The target is the divalent-cation tolerance protein CutA from Thermus thermophilus.

Target sequence: MEEVVLITVPSEEVARTIAKALVEERLAACVNIVPGLTSIYRWQGEVVEDQELLLLVKTTTHAFPKLKERVKALHPYTVPEIVALPIAEGNREYLDWLRENTG

Starting antibody Fv, numbered sequentially along each chain: VH: QVQLVQSGAEVKKPGASVKVSCKASGYTFPVNSIHWVRQAPGQGLEWMGYIMFELGMTNYHQNFKDRVTMTRDTSISTAYMELSRLRSDDTAVYYCARKEYDLEGLVIKFPWGQGTTVTVSS VL: DIVMSQSPSSLSASVGDRVTITCKSSQSLYNHKMEKNYFAWYQQKPGKSPKLLIYWASTRASGVPDRFSGSGSGTDFTLTISSLQPEDFATYYCQQFRGGLTFGQGTKLEIK

Structure prediction before any mutation:
């Protein structure tokens, strides 16, 4: 099953480091790096705001366990946001390419 | 421990191009970014852009986007910056700088090359 | 682009003096989850390349004497030299390194 994994990162260089590792190791077929993320959340009892980036990671259910461990090893956060969403439908040729380049 | 050695000084005429090299010597991590920064006489530091050494992906400052090309040759650990359509106000010292993180991401090393003087005069 | 505004542009002081240099960024450089600021200080002497002094706003780079200290967070940062030495007369630059690099205009520290 094809998945999009959402990963939040603190800086462009962390984004590029993770993205490069995932694609080179075939844990993802593609990673989009989306700058300009404003994150609003509760931290130590207060609502705070950070500027971050979002990774859109195109991968498979089979690759996800190794992908998660690799991201945790490279990510500077103690508890990184790593959330997988199943791709319900898509362009068949693209999804075929995704599976061929993952694993 | 890592040294960045840049190519020698250049004198160019307006309208020409210059290509500056930056060779890493000693141990280097395969994943790194090479930044190019220039300094005109008596002026501050002006960031021009970077290249991710392994991927070859670039990010240029908008002031240089139409005139700069950054490349690398991974087999000889060398990055290049080429600036075209030179003007007299491009006269500057051009630095390469390599941004590295240790494996834990906590210590930053940021070695700089010795600089390359480019003089643009008619 | 993140703009870095540095103050003062120049400063005269004597050996043994305590000096401070300030820098403001146009955006917050602080990340709460890392508890770090993407901010650095550099020293540059005439004819030499810049030398990293401080990174993560307050961490001294290797070999930098403890008379140099950095402080501040978010948008406001300070470099302090607690007792000036003859070799400290140089130009100092602040820098953000969150995305690309942007430098302050520099502070020239001269002997009085």
């Amino acid at each position: 099953m094809e998945e999009v994994v959402l990963i939040t990162v603190p800086s462009e260089e962390v984004a590029r480091t993770i993205a490069k590792a995932l694609v080179e190791e075939r844990l993802a077929a593609c990673v989009n790096i989306v700058p300009g993320l404003t994150s609003i959340y509760r931290w130590q009892g207060e609502v705070v705001e950070d500027q971050e980036l979002l990774l859109l990671v195109k991968t498979t259910t089979h690759a996800f366990p190794k992908l998660k461990e690799r991201v945790k090893a490279l990510h500077p956060y103690t508890v990184p946001e790593i959330v997988a969403l199943p791709i319900a439908e898509g362009n068949r040729e693209y999804l075929d390419w995704l599976r061929e380049n993952t694993g | 421990q890592v040294q960045l050695v840049q190519s020698g000084a250049e004198v160019k005429k307006p309208g020409a191009s210059v290509k500056v090299s930056c060779k890493a010597s000693g141990y280097t991590f395969p994943v790194n970014s090479i930044h190019w920064v220039r300094q005109a006489p008596g002026q501050g530091l002006e960031w021009m852009g970077y290249i991710m050494f392994e991927l070859g992906m670039t990010n240029y400052h908008q002031n240089f986007k139409d005139r700069v090309t950054m490349t690398r040759d991974t087999s000889i650990s060398t990055a290049y910056m080429e600036l075209s359509r030179l003007r007299s106000d491009d006269t500057a010292v051009y630095y390469c700088a390599r941004k590295e993180y240790d494996l834990e991401g906590l210590v930053i090393k940021f070695p700089w090359g010795q600089g390359t003087t480019v003089t643009v005069s008619s | 682009d993140i703009v870095m505004s540095q103050s003062p542009s120049s400063l005269s002081a004597s050996v043994g003096d305590r000096v401070t240099i300030t820098c403001k960024s146009s955006q917050s450089l602080y990340n709460h989850k890392m508890e770090k600021n993407y901010f650095a200080w550099y020293q540059q002497k005439p004819g030499k390349s810049p030398k990293l002094l401080i990174y993560w706003a307050s961490t001294r780079a290797s070999g930098v004497p403890d008379r140099f200290s950095g402080s501040g967070s978010g948008t406001d940062f300070t470099l302090t030299i607690s007792s000036l030495q003859p070799e400290d007369f140089a130009t100092y630059y602040c820098q953000q390194f969150r995305g690309g690099l942007t430098f302050g205009q520099g502070t020239k520290l001269e002997i009085k």

All structures and effects on binding here are computed, not measured, and reflect a model's assessment of the interface.

## Candidate 1

Heavy V31T with light R98S is computed to be neutral, so the start remains the running best. Originally, heavy Val31 grazes target Thr17 and light Arg98 rests against target Gln51. The new side chains cannot be placed reliably.

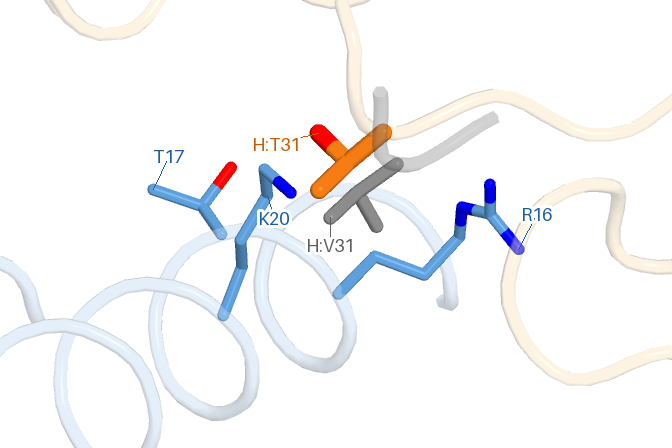
Heavy V31T near target Arg16, Thr17 and Lys20, with the old binder overlaid on the new pose (old side chain gray, new orange, target blue). Throughout, dashed lines are the polar contacts of just the one model drawn; the text counts only contacts that most of the models share.

## Candidate 2

Heavy V31K/K99N with light E35H is computed to be probably unfavorable. Heavy Val31 and light Glu35 only brush the target, whereas heavy Lys99 forms a salt bridge with target Glu13. Uncharged asparagine cannot keep that pairing, a plausible cost, although the new pose is uncertain.

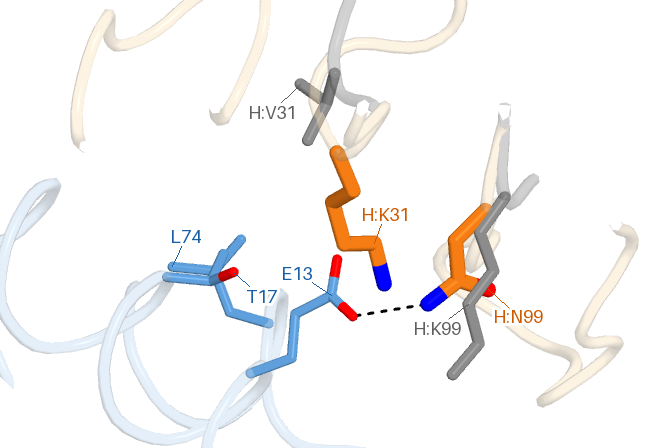
Heavy V31K/K99N near target Glu13, Thr17 and Leu74, with the old binder overlaid on the new pose.

## Candidate 3

Heavy M52F with light N31Y/Y38F is predicted to diminish binding. Beforehand, heavy Met52 lies against target Arg16, light Asn31 hydrogen-bonds to target Tyr77, and light Tyr38 touches target Ser11. Without a dependable new structure, the loss cannot be traced to any one swap.

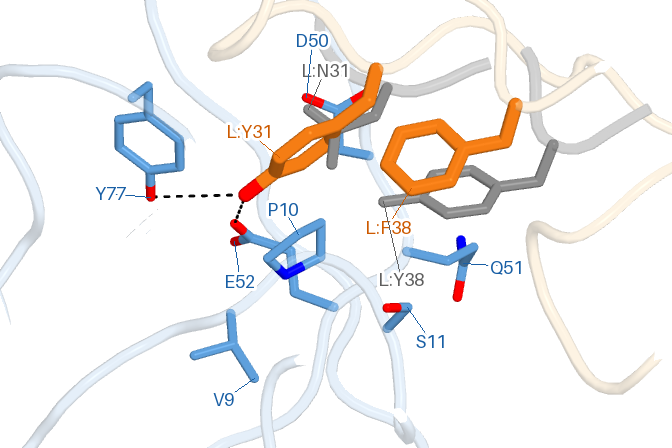
Light N31Y/Y38F near target Pro10, Ser11, Asp50 and Tyr77.

## Candidate 4

Heavy M57Q with light K33Q leaves predicted binding about the same. Heavy Met57 originally contacts target Arg16, while light Lys33 lies along target Tyr41 and Tyr77 and pairs with target Glu52. Glutamine gives up lysine's charge but stays long and polar, which may soften the change; its placement is unresolved.

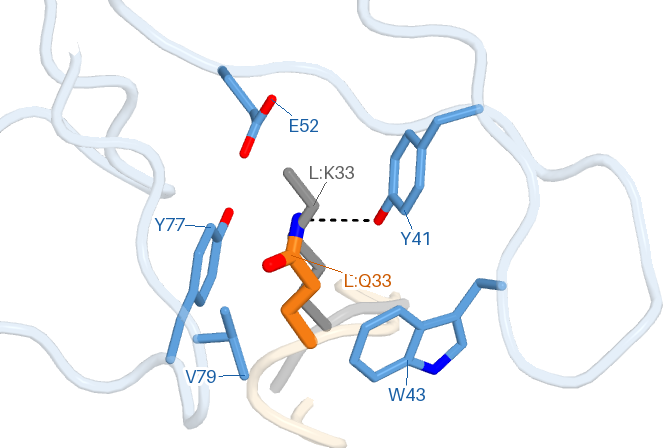
Light K33Q near target Tyr41, Trp43, Glu52 and Tyr77.

## Candidate 5

Combining heavy H35K with light Y30N/R98W is computed to be probably unfavorable. Heavy His35 and light Tyr30 start at the fringes of target Glu13 and Asp50, respectively, and light Arg98 meets target Gln51. The new arrangement is too uncertain to explain the result.

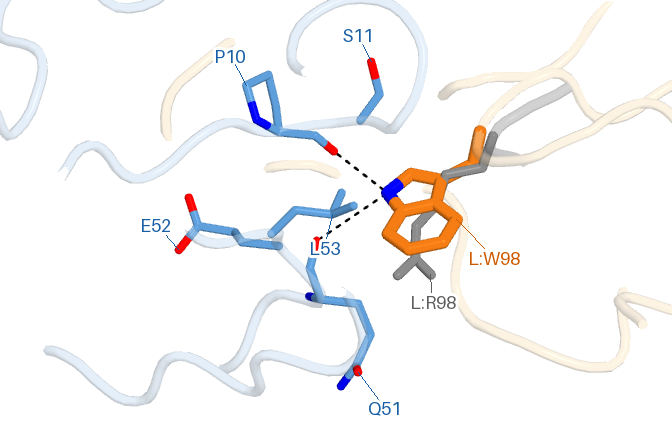
Light R98W near target Ser11, Gln51 and Glu52.

## Candidate 6

Heavy M52F/L55D is predicted to boost binding and becomes the running best. Where methionine reached only target Arg16, the ring of heavy Phe52 also covers target Glu12 and Glu13. Heavy Leu55 merely leaned on target Lys20, but aspartate forms salt bridges with both target Arg16 and Lys20.

Broader packing and matched charges in this second heavy loop plausibly outweigh a lost hydrogen bond between light Asn31 and target Tyr77. Neither swap is tested alone.

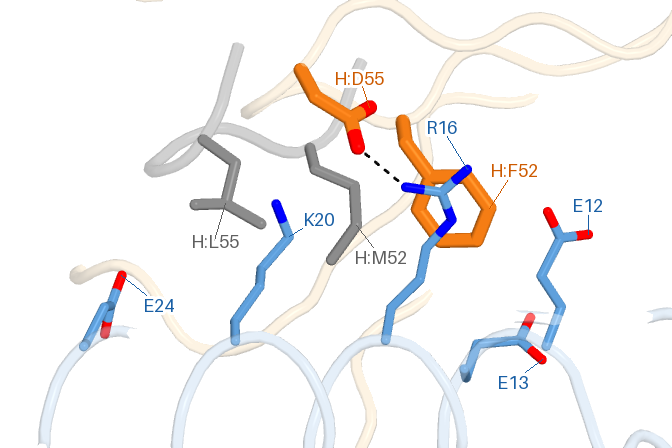
Heavy M52F/L55D near target Glu12, Glu13, Arg16 and Lys20.

## Candidate 7

Adding heavy Y101W/G105S is predicted to stabilize the complex, and both swaps are carried forward. In the third heavy loop, Tyr101 contacted target Glu13, while the larger tryptophan spans target Ser11, Glu13 and Val14. Heavy Leu103 also settles against target Val14, and light Asn31 regains its bond to target Tyr77.

Heavy position 105 has no lasting target contact before or after. The wider ring is therefore the likelier contributor, though serine could influence the loop's shape.

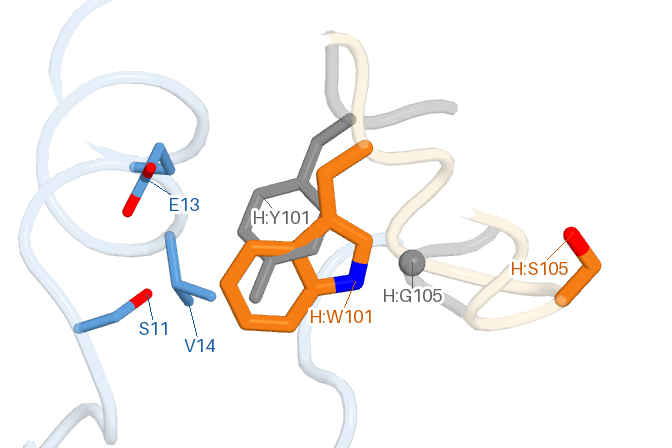
Heavy Y101W/G105S near target Ser11, Glu13 and Val14.

## Candidate 8

Heavy K99L with light N31Q/Y38F is predicted to destabilize the complex. Heavy Leu99 still touches target Glu13 but cannot form the salt bridge. Light Phe38 lacks the hydroxyl through which tyrosine bonded to the backbone of target Pro10.

Light Gln31 keeps the bond to target Tyr77, yet neighboring light His32 loses part of its hold on target Asp50. New packing elsewhere apparently fails to repay these polar losses.

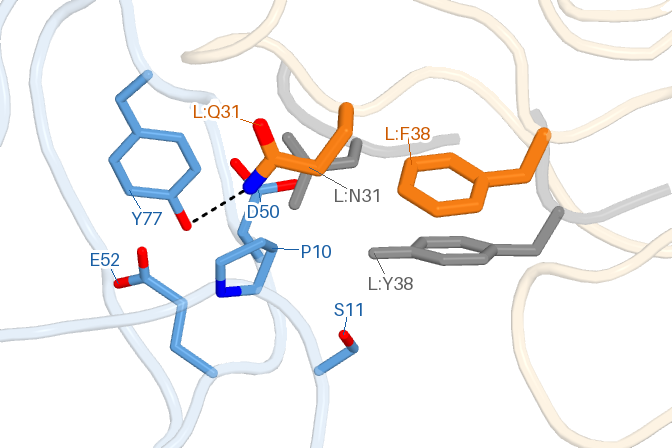
Light N31Q/Y38F near target Pro10, Asp50 and Tyr77.

## Candidate 9

The heavy V31L/W101H pair is computed to be unfavorable. Heavy Leu31 makes fuller contact with target Thr17, but heavy His101 trades tryptophan's broad coverage for a hydrogen bond to target Glu13. The links from heavy Asp55 to target Lys20 and from light Asn31 to target Tyr77 also disappear. A large ring seems to suit this patch better than a smaller polar one.

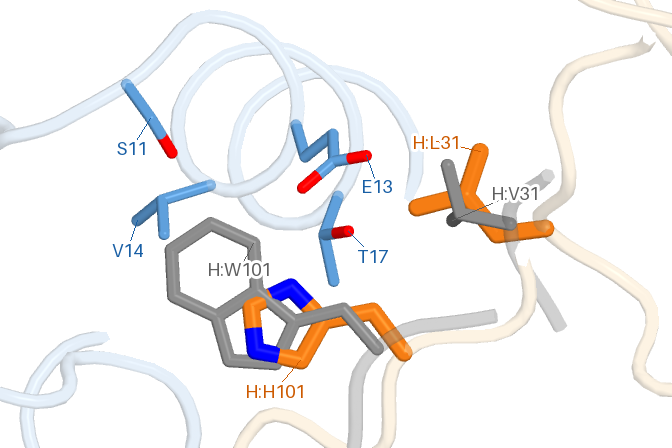
Heavy V31L/W101H near target Ser11, Glu13, Val14 and Thr17.

## Candidate 10

Heavy Y50N/F52K with light H32L is predicted to diminish binding sharply. In the running best, heavy Tyr50 bonds to target Glu12, and heavy Phe52 covers the same helix. Light His32 nestles against target Trp43 and Val48 while hydrogen-bonding to target Asp50.

No reliable pose emerges, but a leucine side chain cannot hydrogen-bond, and removing rings from both patches may be too disruptive.

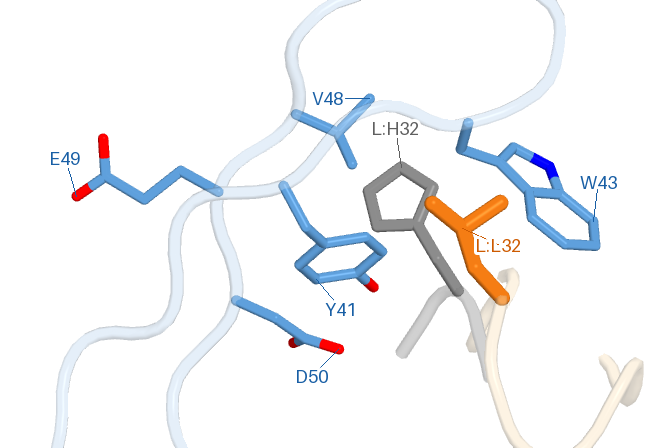
Light H32L near target Trp43, Val48 and Asp50.

## Candidate 11

Heavy Y50K with light K33V is computed to be strongly unfavorable. Heavy Lys50 replaces a hydrogen bond to target Glu12 with a salt bridge. Light Val33 stays against target Tyr41, Trp43 and Tyr77 but loses the pairing with target Glu52. Heavy Asp55 also loses its bridge to target Lys20, and light Arg98 leaves target Gln51.

Since glutamine was tolerated at light 33 in candidate 4, any penalty from valine may reflect lost reach and polarity more than charge alone.

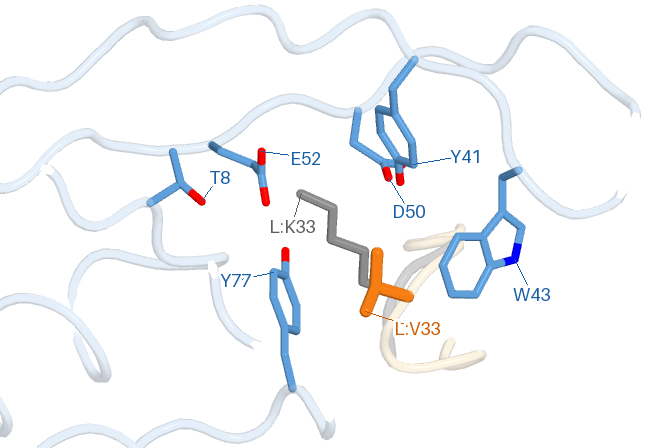
Light K33V near target Tyr41, Trp43, Glu52 and Tyr77.

## Candidate 12

Together, heavy E54T/K99F and light N31D are predicted to destabilize the complex. The heavy swaps remove salt bridges to target Lys20 and Glu13, respectively. Light position 31, formerly bonded to target Tyr77, now puts a negative charge beside target Asp50. Lost attraction and added repulsion could both contribute.

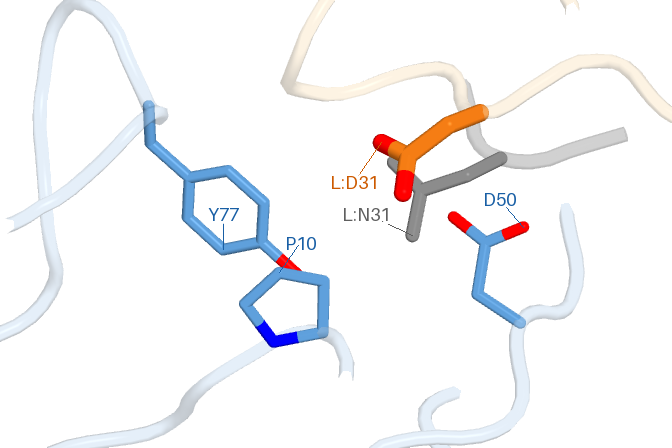
Light N31D near target Pro10, Asp50 and Tyr77.

## Candidate 13

Heavy V31I/M57A is computed to be neutral and is not kept. Isoleucine sits more fully against target Thr17 than valine did, while alanine gives up most of methionine's contact with target Arg16. Packing also shifts around the third heavy loop, and the gains and losses may cancel.

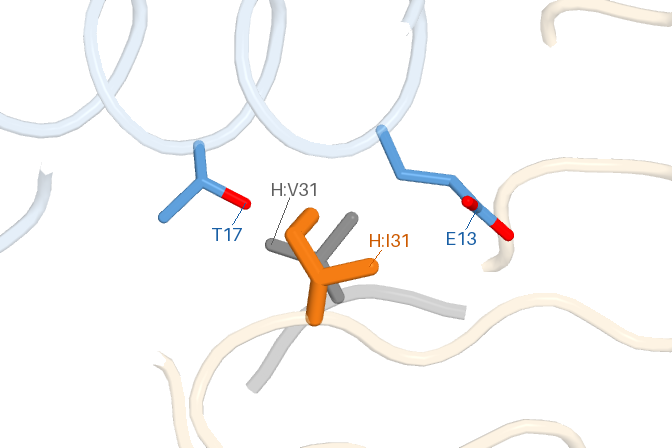
Heavy V31I near target Glu13 and Thr17.

## Candidate 14

With heavy V31I/E54T/M57A, predicted binding again holds level and the running best stands. Heavy Ile31 now meets target Glu13, heavy Ala57 scarcely reaches target Arg16, and heavy Asn59 gains a bond to target Glu12. Heavy positions 54 and 55 both lose their salt bridges to target Lys20, suggesting that those pairings are dispensable.

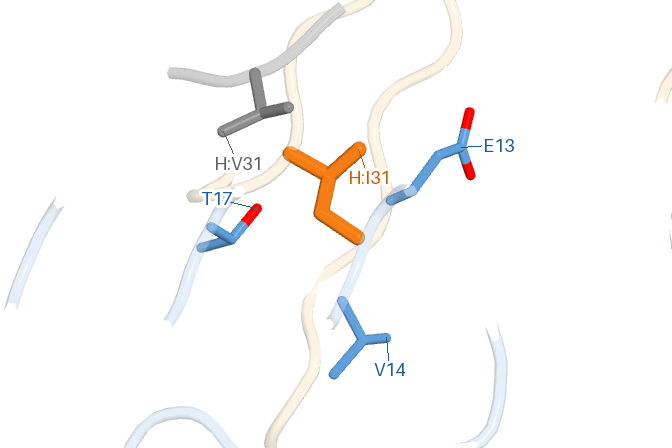
Heavy V31I near target Glu13, Val14 and Thr17.

## Candidate 15

Heavy V31I/E104K with light Y38W is predicted to boost binding, making this the running best. Heavy Glu104 had no stable target contact, whereas lysine lies against target Ala73 and bonds to the backbone of target Lys72 and His75. Carbonyls exposed at a helix end are natural partners for its positive charge.

Light Trp38 exchanges tyrosine's backbone bond for packing against target Pro10 and Ser11. Either swap could drive the gain, which comes despite heavy Asp55 losing its bridge to target Lys20. Heavy Ile31 makes no persistent contact and may be a passenger.

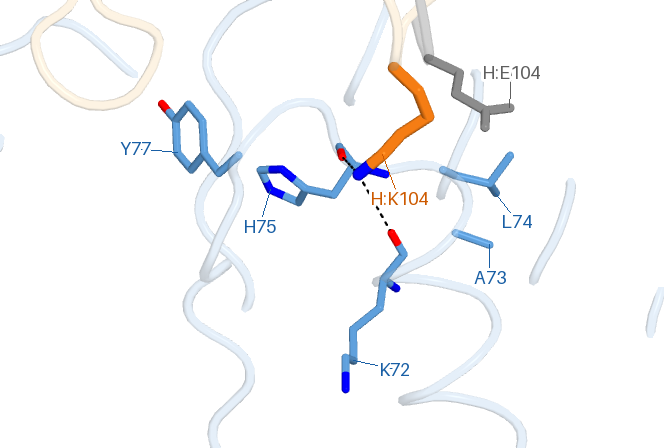
Heavy E104K near target Lys72, Ala73 and His75.

## Candidate 16

Light N31V/F39L/L101Y is computed to make little difference and is set aside. Light Val31 forfeits the bond to target Tyr77, light position 39 stays out of contact, and light Tyr101 newly touches and bonds to target Glu13. Heavy Ser33 and Tyr50 lose their bonds to target Glu13 and Glu12, respectively, as heavy Asn59 picks up the latter. These glutamates seem simply to change partners.

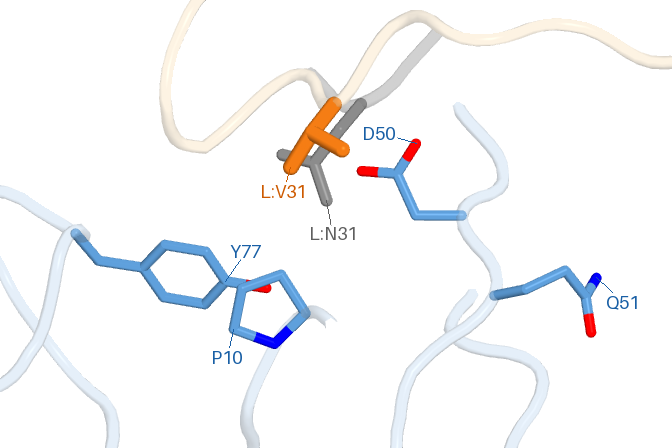
Light N31V near target Pro10, Asp50 and Tyr77.

## Candidate 17

Heavy W101R with light K33V is predicted to destabilize the complex greatly. Heavy Arg101 keeps contact with target Glu13 and bonds to target Thr17, but abandons target Val14. Light Val33 again offers target Glu52 no partner. The whole pose shifts, so the damage may extend beyond either site.

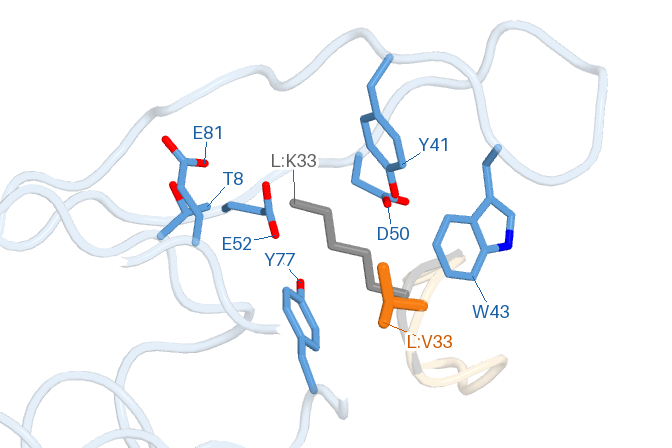
Light K33V near target Tyr41, Trp43, Glu52 and Tyr77.

## What the predictions favor

The overall best is candidate 15, carrying heavy V31I/M52F/L55D/Y101W/E104K/G105S and light Y38W. It is computed to be far more favorable than the start, with moderate confidence in its modelled interface.

Final design: VH: QVQLVQSGAEVKKPGASVKVSCKASGYTFPINSIHWVRQAPGQGLEWMGYIFFEDGMTNYHQNFKDRVTMTRDTSISTAYMELSRLRSDDTAVYYCARKEWDLKSLVIKFPWGQGTTVTVSS VL: DIVMSQSPSSLSASVGDRVTITCKSSQSLYNHKMEKNWFAWYQQKPGKSPKLLIYWASTRASGVPDRFSGSGSGTDFTLTISSLQPEDFATYYCQQFRGGLTFGQGTKLEIK

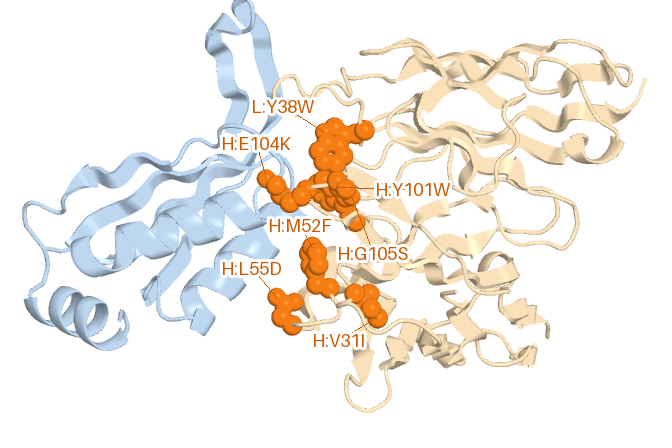
The final complex, with the target pale blue, the binder pale orange and side chains changed from the start as orange spheres.

Along the target helix bearing Glu12, Glu13, Val14 and Arg16, the predictions favor broad aromatic rings at heavy 52 and 101, flanked by complementary charges: heavy Lys99 for target Glu13 and heavy Asp55 for target Arg16. Heavy Ser33 and Tyr50 supply hydrogen bonds. Nearby, heavy Leu103 adds hydrophobic packing, and a lysine at heavy 104 suits the target backbone around Lys72 and His75.

In the light chain, they favor His32 against target Trp43 and Asp50, a long polar residue at 33 reaching toward target Glu52, and tryptophan at 38 over target Pro10 and Ser11. Heavy 31, 54 and 57 appear more forgiving.

The predictions argue against removing the charge at heavy 99, replacing heavy Tyr50 or Trp101 with the polar or basic residues tried, and using aspartate at light 31, leucine at light 32, valine at light 33 or phenylalanine at light 38. Because every candidate combines swaps, each preference remains an inference.